Engineer: The target is the PTS system N-acetylmuramic acid-specific EIIBC component from Gammaproteobacteria, possibly one domain of it: MSKINQTDIDRLIELVGGRGNIATVSHCITRLRFVLNQPANARPKEIEQLPMVKGCFTNAGQFQVVIGTNVGDYYQALIASTGQAQVDKEQVKKPPGRI

The starting minibinder is: SYIRAIEALRSRFITTARKHRFDKAKSARTVALLNNMIAAVRSGDDRAFRQNLEEALLVAVELHRKKGLAEELDQQVDMFGEVYREFEIHVANN

Structure prediction before any mutation:
């Protein structure tokens, strides 16, 4: 976890429309997937100028930010900064009281 | 093995690049990076594998975005993810 720049995380949160615009955030192996309350508030051209961002696009109703192989580190930093719950929408079965 | 996954990714990229007339120099670079990933698998060079994957992903994303190909890009990013997942399994088992 030693290479995450919190300023870049804070900027990403701002550029997707702020903490309040994030309904959910999850990740796949190389990208973050945002469900945004108001997608028009995202600023994709500025997001793409962030040093960890390879590009962004919308598909299947989700705003997606391609980061690369270290996306998990960025996801954890993002969750910590926004108070979002870790998403386990698909394959993660409901683990019994794990923490 | 994950060479097959890289080959599938390369084949899909070439098909999309021809269909949508991607920049030829950047397409050739992307293919060269994918071929370097295959070479890195064969030589066991995990660092080179990751470096070439990261750059290939960057260029492929740029090419798709410039043509507005959101669905095709989603599919390509999934394939990069599958290749990387296979790599991580290999690393964890060795």
């Amino acid at each position: 976890m030693s290479k995450i720049n919190q300023t870049d995380i804070d900027r990403l949160i701002e550029l997707v429309g702020g903490r309040g615009n994030i309904a959910t955030v999850s990740h796949c192996i190389t990208r973050l997937r945002f469900v945004l309350n108001q997608p028009a508030n995202a600023r994709p051209k500025e997001i793409e100028q962030l040093p960890m961002v390879k590009g962004c696009f919308t598909n299947a109703g989700q705003f997606q930010v391609v980061i690369g192989t270290n996306v998990g580190d960025y996801y954890q930093a993002l969750i910590a900064s926004t108070g979002q719950a870790q998403v386990d929408k698909e394959q993660v079965k409901k683990p019994p009281g794990r923490i | 093995s994950y060479i097959r996954a890289i080959e599938a990714l390369r084949s899909r990229f070439i098909t999309t690049a021809r269909k949508h007339r991607f920049d030829k120099a950047k397409s050739a670079r992307t293919v060269a990076l994918l071929n370097n990933m295959i070479a890195a698998v064969r030589s066991g060079d995990d660092r080179a594998f990751r470096q070439n994957l990261e750059e290939a992903l960057l260029v492929a994303v740029e090419l798709h975005r410039k043509k507005g190909l959101a669905e095709e890009l989603d599919q390509q990013v999934d394939m990069f993810g599958e290749v990387y997942r296979e790599f991580e399994i290999h690393v964890a088992n060795n």

Analyst: All structures and binding effects here are predictions from computer models, not measurements.

Engineer: The first round changes binder Arg65 to Tyr. The arginine lies against target Glu48 and Gly55, forming a salt bridge with the glutamate. What happens to binding?

Analyst: It probably deteriorates, so the start remains the parent sequence. Tyrosine touches and hydrogen-bonds to target Glu48, but loses the salt bridge and the Gly55 contact. Its rigid ring may fit poorly here.

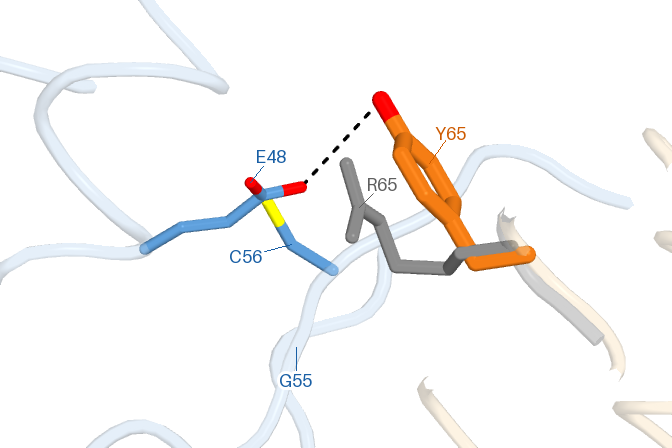
Binder Arg65 to Tyr, with the old side chain gray, the new one orange, and target Glu48, Gly55 and Cys56 blue. The close-ups each come from a single predicted structure, whose polar contacts are dashed; the text follows the consensus of the predictions, so the two can differ.

Engineer: In binder helix 4, Asp78 pairs with target Arg31 and Arg33, while Tyr84 rests on target Ile29 and Thr69. After Asp78 to Thr and Tyr84 to Arg, how well does it bind?

Analyst: Probably far less well, and neither is kept. No reliable bound arrangement emerges. Removing an acid and adding a base may be costly against this arginine-bearing surface, though the two effects cannot be separated.

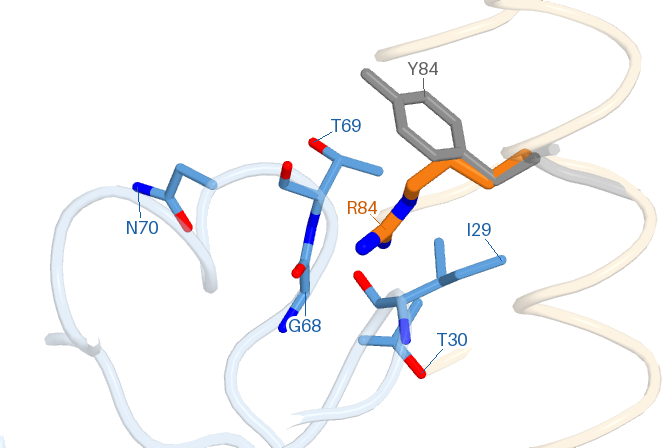
Binder Tyr84 to Arg, overlaid on the parent's pose near target Ile29, Thr30 and Thr69.

Engineer: Binder Gly81, also in helix 4, only grazes target Ile29 and Thr30. Does Gly81 to Glu reduce the modelled hold?

Analyst: No, the predicted hold becomes much firmer, and this becomes the parent sequence. Glutamate settles against both residues, hydrogen-bonds to the backbone and side chain of target Thr30, and forms a salt bridge with target Arg31. It likely fills a gap with well-matched polar chemistry. Elsewhere, binder Asp74 gains a hydrogen bond to target Gln64, while binder Arg65 loses target Gly55 and binder Asp78 loses its bridge to target Arg33.

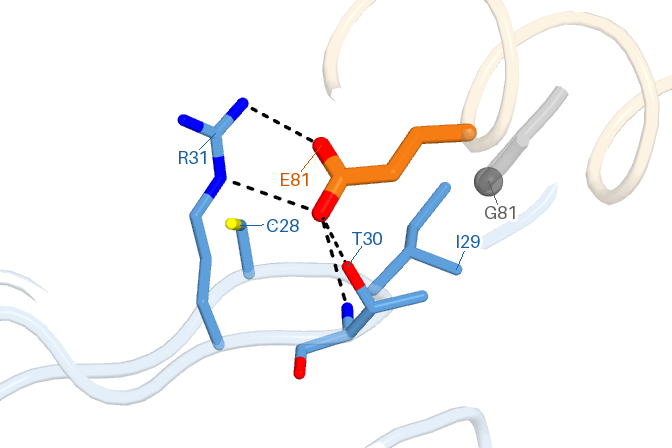
Binder Gly81 to Glu beside target Cys28, Ile29, Thr30 and Arg31.

Engineer: Binder Leu53, in helix 3, brushes target Thr69, and binder Tyr84 meets target Ile29 and Thr69. Is a variant with Leu53 to Gly and Tyr84 to Phe expected to bind less well?

Analyst: No, it is predicted to bind about as well, and the parent stays. Glycine makes no lasting contact, while phenylalanine lies against target Thr30 and Thr69. The tyrosine hydroxyl appears dispensable.

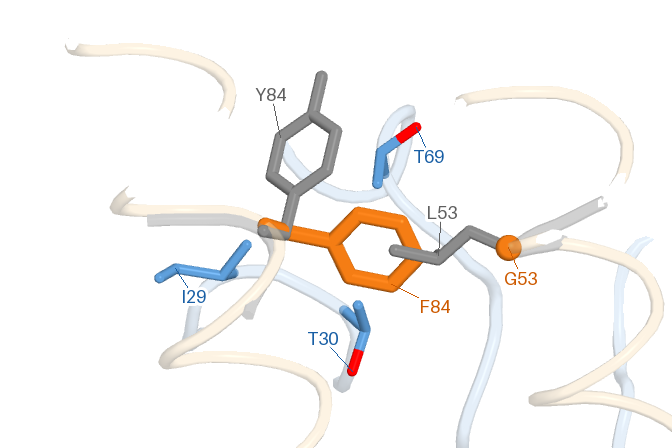
Binder Tyr84 to Phe and Leu53 to Gly near target Ile29, Thr30 and Thr69.

Engineer: Binder Leu57 nestles against target Thr30, Lys54 and Val66, one turn from the lightly engaged binder Leu53. What happens with Leu53 to Ala and Leu57 to Glu?

Analyst: Binding probably deteriorates sharply, so both are dropped. The binder cannot be placed with confidence. Since glycine is tolerated at 53 in the previous pair, burying a charge at 57 is the likelier cause, though it is not isolated.

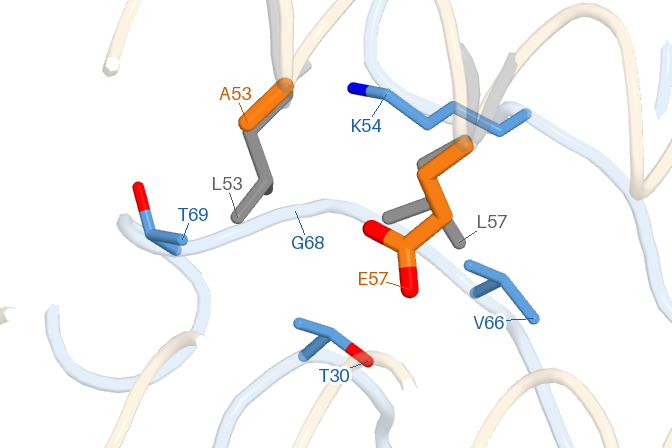
Binder Leu57 to Glu and Leu53 to Ala, overlaid on the parent's pose near target Thr30, Lys54, Val66 and Thr69.

Engineer: Binder Tyr2, in helix 1, has no stable target contact, and binder Arg65 still pairs with target Glu48. After Tyr2 to Ala and Arg65 to Ile, how well does it bind?

Analyst: Probably better than before, and both enter the parent sequence. Ala2 stays off the target, while Ile65 rests on target Gly55. Compact hydrophobic packing may serve better than the salt bridge, but either replacement could contribute.

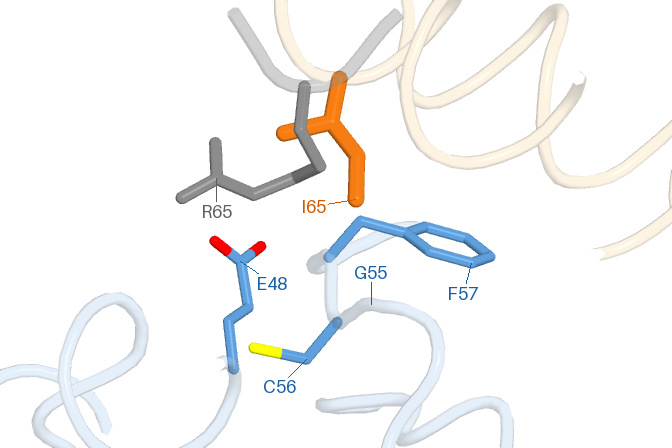
Binder Arg65 to Ile beside target Glu48, Gly55, Cys56 and Phe57.

Engineer: Back at binder Leu57, against target Thr30, Lys54 and Val66, does Leu57 to Phe reduce the predicted hold?

Analyst: Yes, the modelled hold is greatly reduced, so leucine stays. The ring reaches target Thr30 and Val66 but not Lys54. Binder Glu54 also loses its salt bridge to that lysine, and binder Glu81 its packing against target Cys28 and Thr30. The extra bulk seems to unsettle neighbouring contacts.

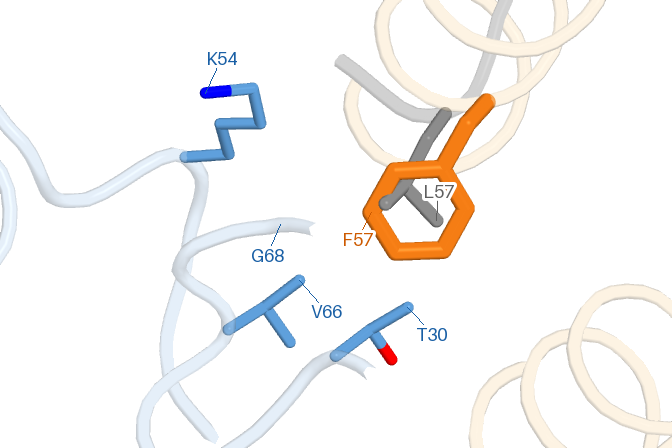
Binder Leu57 to Phe among target Thr30, Lys54, Val66 and Gly68.

Engineer: Binder Glu81 lies along target Cys28, Ile29 and Thr30, with polar bonds to Thr30 and Arg31. Is the Glu81 to Tyr variant expected to bind less well?

Analyst: Yes, far less well by prediction, and it is set aside. There is no dependable model of the complex. Tyrosine lacks the charge to pair with target Arg31 and may be too large for this spot.

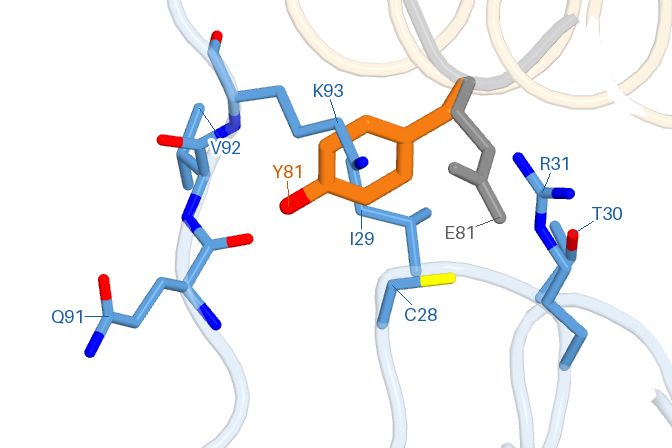
Binder Glu81 to Tyr, overlaid on the parent's pose near target Cys28, Ile29, Thr30 and Arg31.

Engineer: In the parent's helix 4, Ala70 touches target Phe57 and Arg85 touches target Lys94. What happens with Ala70 to His and Arg85 to Tyr?

Analyst: Binding probably stays level, and neither is adopted. Histidine keeps target Phe57 and hydrogen-bonds to the backbone of Thr58, while tyrosine meets target Pro95. These contacts bring no evident net gain.

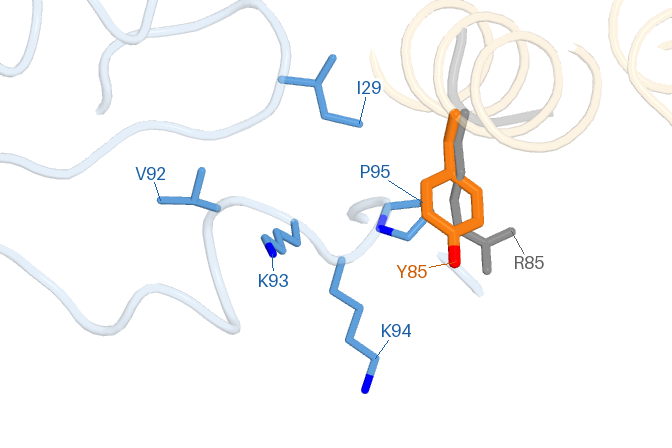
Binder Arg85 to Tyr near target Ile29, Lys94 and Pro95.

Engineer: Binder Val77 leans on target Arg31, and binder Tyr84 on target Ile29 and Thr69. After Val77 to Ala and Tyr84 to Thr, how well does it bind?

Analyst: Probably less well, so the parent stands. Alanine still reaches target Arg31, but threonine keeps only target Ile29. Both side chains shrink, so thinner packing at either site could be responsible.

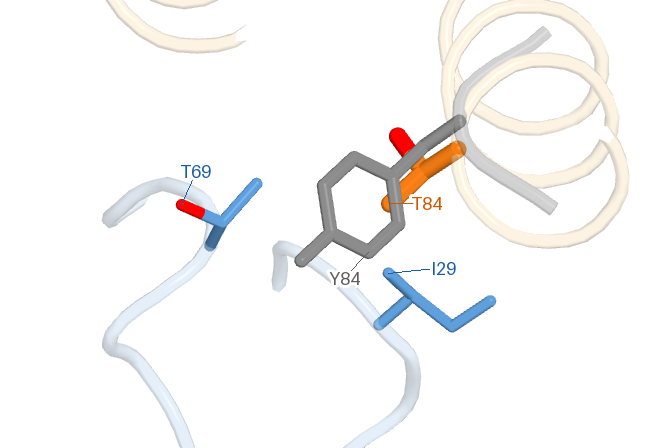
Binder Tyr84 to Thr beside target Ile29 and Thr69.

Engineer: This round changes binder Leu57 to Trp, where leucine contacts target Thr30, Lys54 and Val66. Is that predicted to reduce the hold?

Analyst: Yes, the expected hold is far weaker, and leucine is retained. No trustworthy placement emerges. As with phenylalanine, an aromatic ring probably exceeds the available space.

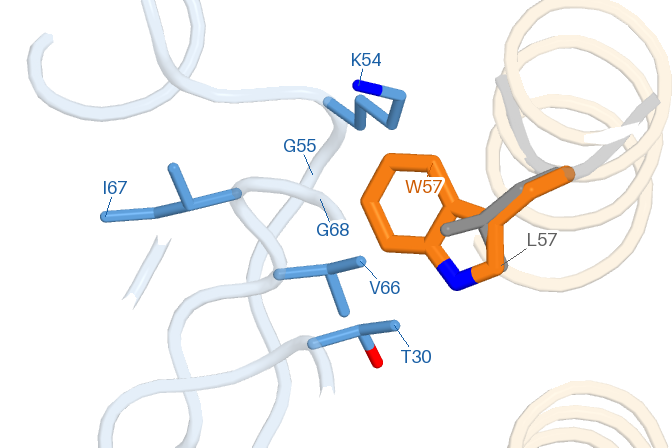
Binder Leu57 to Trp, overlaid on the parent's pose near target Thr30, Lys54 and Val66.

Engineer: Binder Glu71, in helix 4, hardly reaches target Asn59. Is the Glu71 to Arg variant predicted to bind less well?

Analyst: No, it is expected to do about as well, and the parent is unchanged. Arginine also only skims that asparagine, while binder Arg85 picks up target Ile29. Charge seems to matter little at this edge.

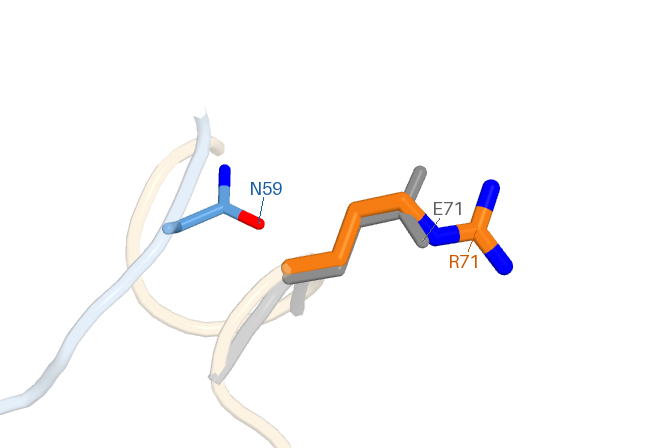
Binder Glu71 to Arg near target Asn59.

Engineer: Binder Tyr84 covers target Ile29 and Thr69, while binder Glu86 has no consistent target partner. What happens with Tyr84 to Ile and Glu86 to Gln?

Analyst: Binding probably stays level, and neither is carried forward. Isoleucine keeps both contacts and glutamine gains none, suggesting that position 84 can manage with nonaromatic hydrophobic bulk.

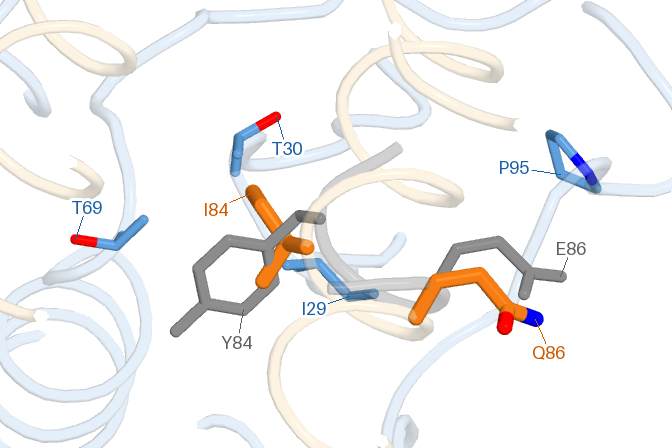
Binder Tyr84 to Ile and Glu86 to Gln with target Ile29, Thr30, Thr69 and Pro95.

Engineer: Binder Asp74 forms a salt bridge with target Arg31, lies against target Phe57 and Asn59, and hydrogen-bonds to Asn59 and Gln64. After Asp74 to Ile, how well does it bind?

Analyst: Probably far less well, so aspartate stays. Isoleucine still touches target Phe57 and Asn59 but makes none of the polar bonds, which likely explains the drop. Binder Val61, Ala70 and Glu81 also lose contact with target Val66, Phe57 and Cys28, respectively.

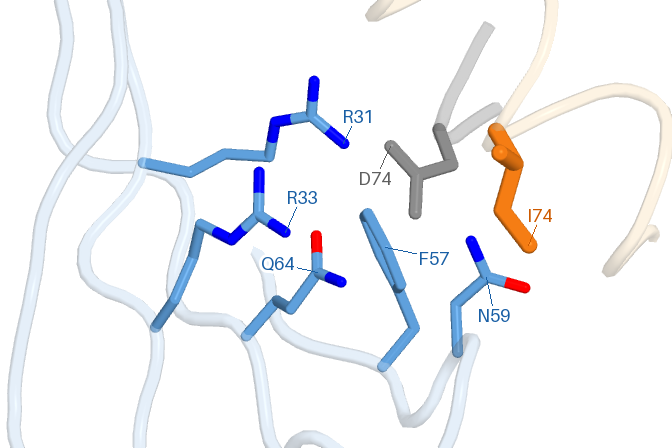
Binder Asp74 to Ile among target Arg31, Arg33, Phe57, Asn59 and Gln64.

Engineer: Binder Ala70 sits on target Phe57, and binder Glu71 grazes target Asn59. Do Ala70 to Ser and Glu71 to Leu reduce the computed hold?

Analyst: No, the predicted hold is essentially unaffected, and the parent stays. Both contacts persist much as before, so these positions appear permissive.

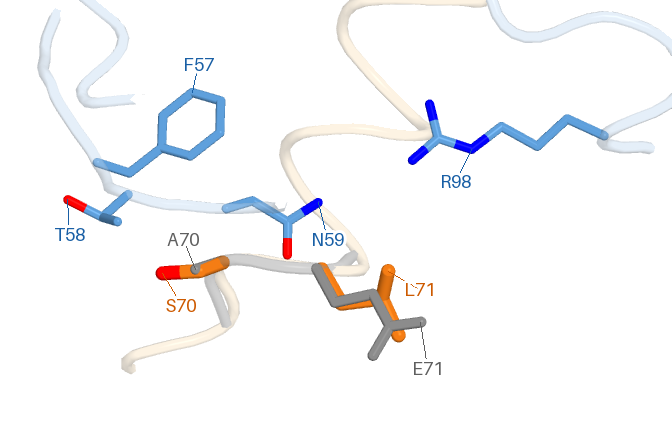
Binder Ala70 to Ser and Glu71 to Leu near target Phe57, Thr58 and Asn59.

Engineer: At that same contact with target Phe57, is binder Ala70 to Phe expected to weaken binding?

Analyst: No, it is predicted to bind about as well, and alanine is kept. The new ring meets the same target residue, apparently gaining nothing from its size.

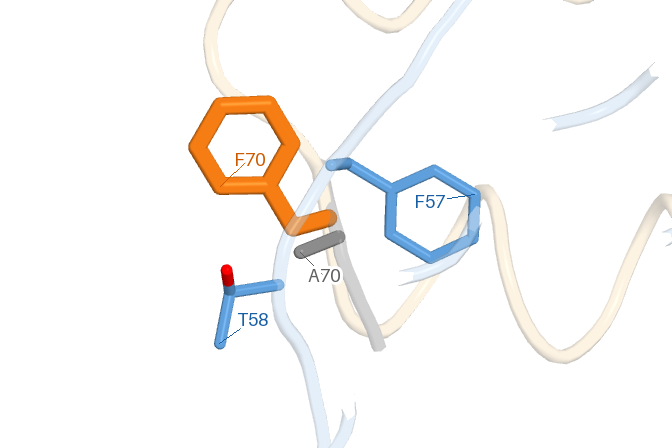
Binder Ala70 to Phe beside target Phe57 and Thr58.

Engineer: In binder helix 3, Leu53 brushes target Thr69 and Glu62 makes no sustained target contact. What happens with Leu53 to Phe and Glu62 to Lys?

Analyst: Binding probably improves, and both are kept. Phenylalanine sits against target Thr30 and Thr69, while lysine just reaches target Glu48 and Lys54. Fuller packing, a positive charge near that glutamate, or both may help.

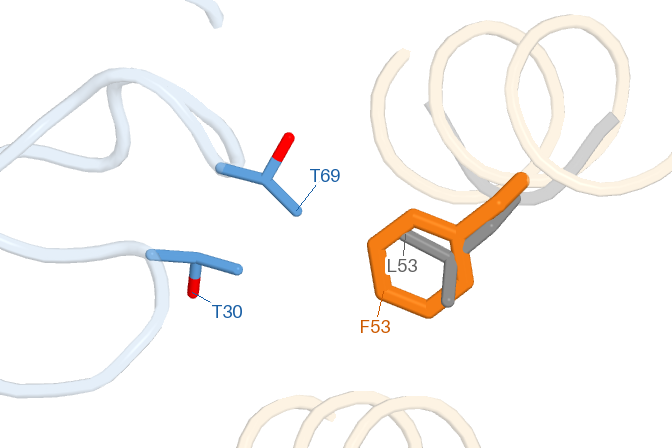
Binder Leu53 to Phe beside target Thr30 and Thr69.

Engineer: Which design ranks best overall?

Analyst: The one carrying Tyr2 to Ala, Leu53 to Phe, Glu62 to Lys, Arg65 to Ile and Gly81 to Glu. It has a confidently modelled interface and is predicted to bind far better than the start: SAIRAIEALRSRFITTARKHRFDKAKSARTVALLNNMIAAVRSGDDRAFRQNFEEALLVAVKLHIKKGLAEELDQQVDMFEEVYREFEIHVANN

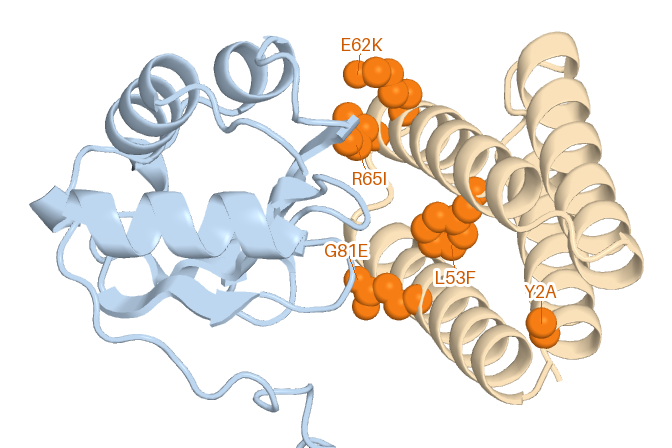
The final complex, with the target pale blue, the binder pale orange, and side chains that differ from the start as orange spheres.

Engineer: What does this target want from a binder?

Analyst: The predictions favor acids on binder helix 4 around target Arg31: Glu81, which also bonds to target Thr30, Asp74, which bonds to target Asn59 and Gln64, and probably Asp78. On helix 3, they favor a snug Leu57, with Glu54 pairing with target Lys54. Binder Leu58, Val61, Leu73 and Val77 supply further packing, as does a sizeable hydrophobic side chain at 84. Binder Phe53 and Ile65 look useful, though each arrives with a second replacement, while positions 70 and 71 tolerate variety. The predictions argue against aromatic rings or, probably, charge at 57, against losing the acids at 74 and 81, and against shrinking 77 and 84 together.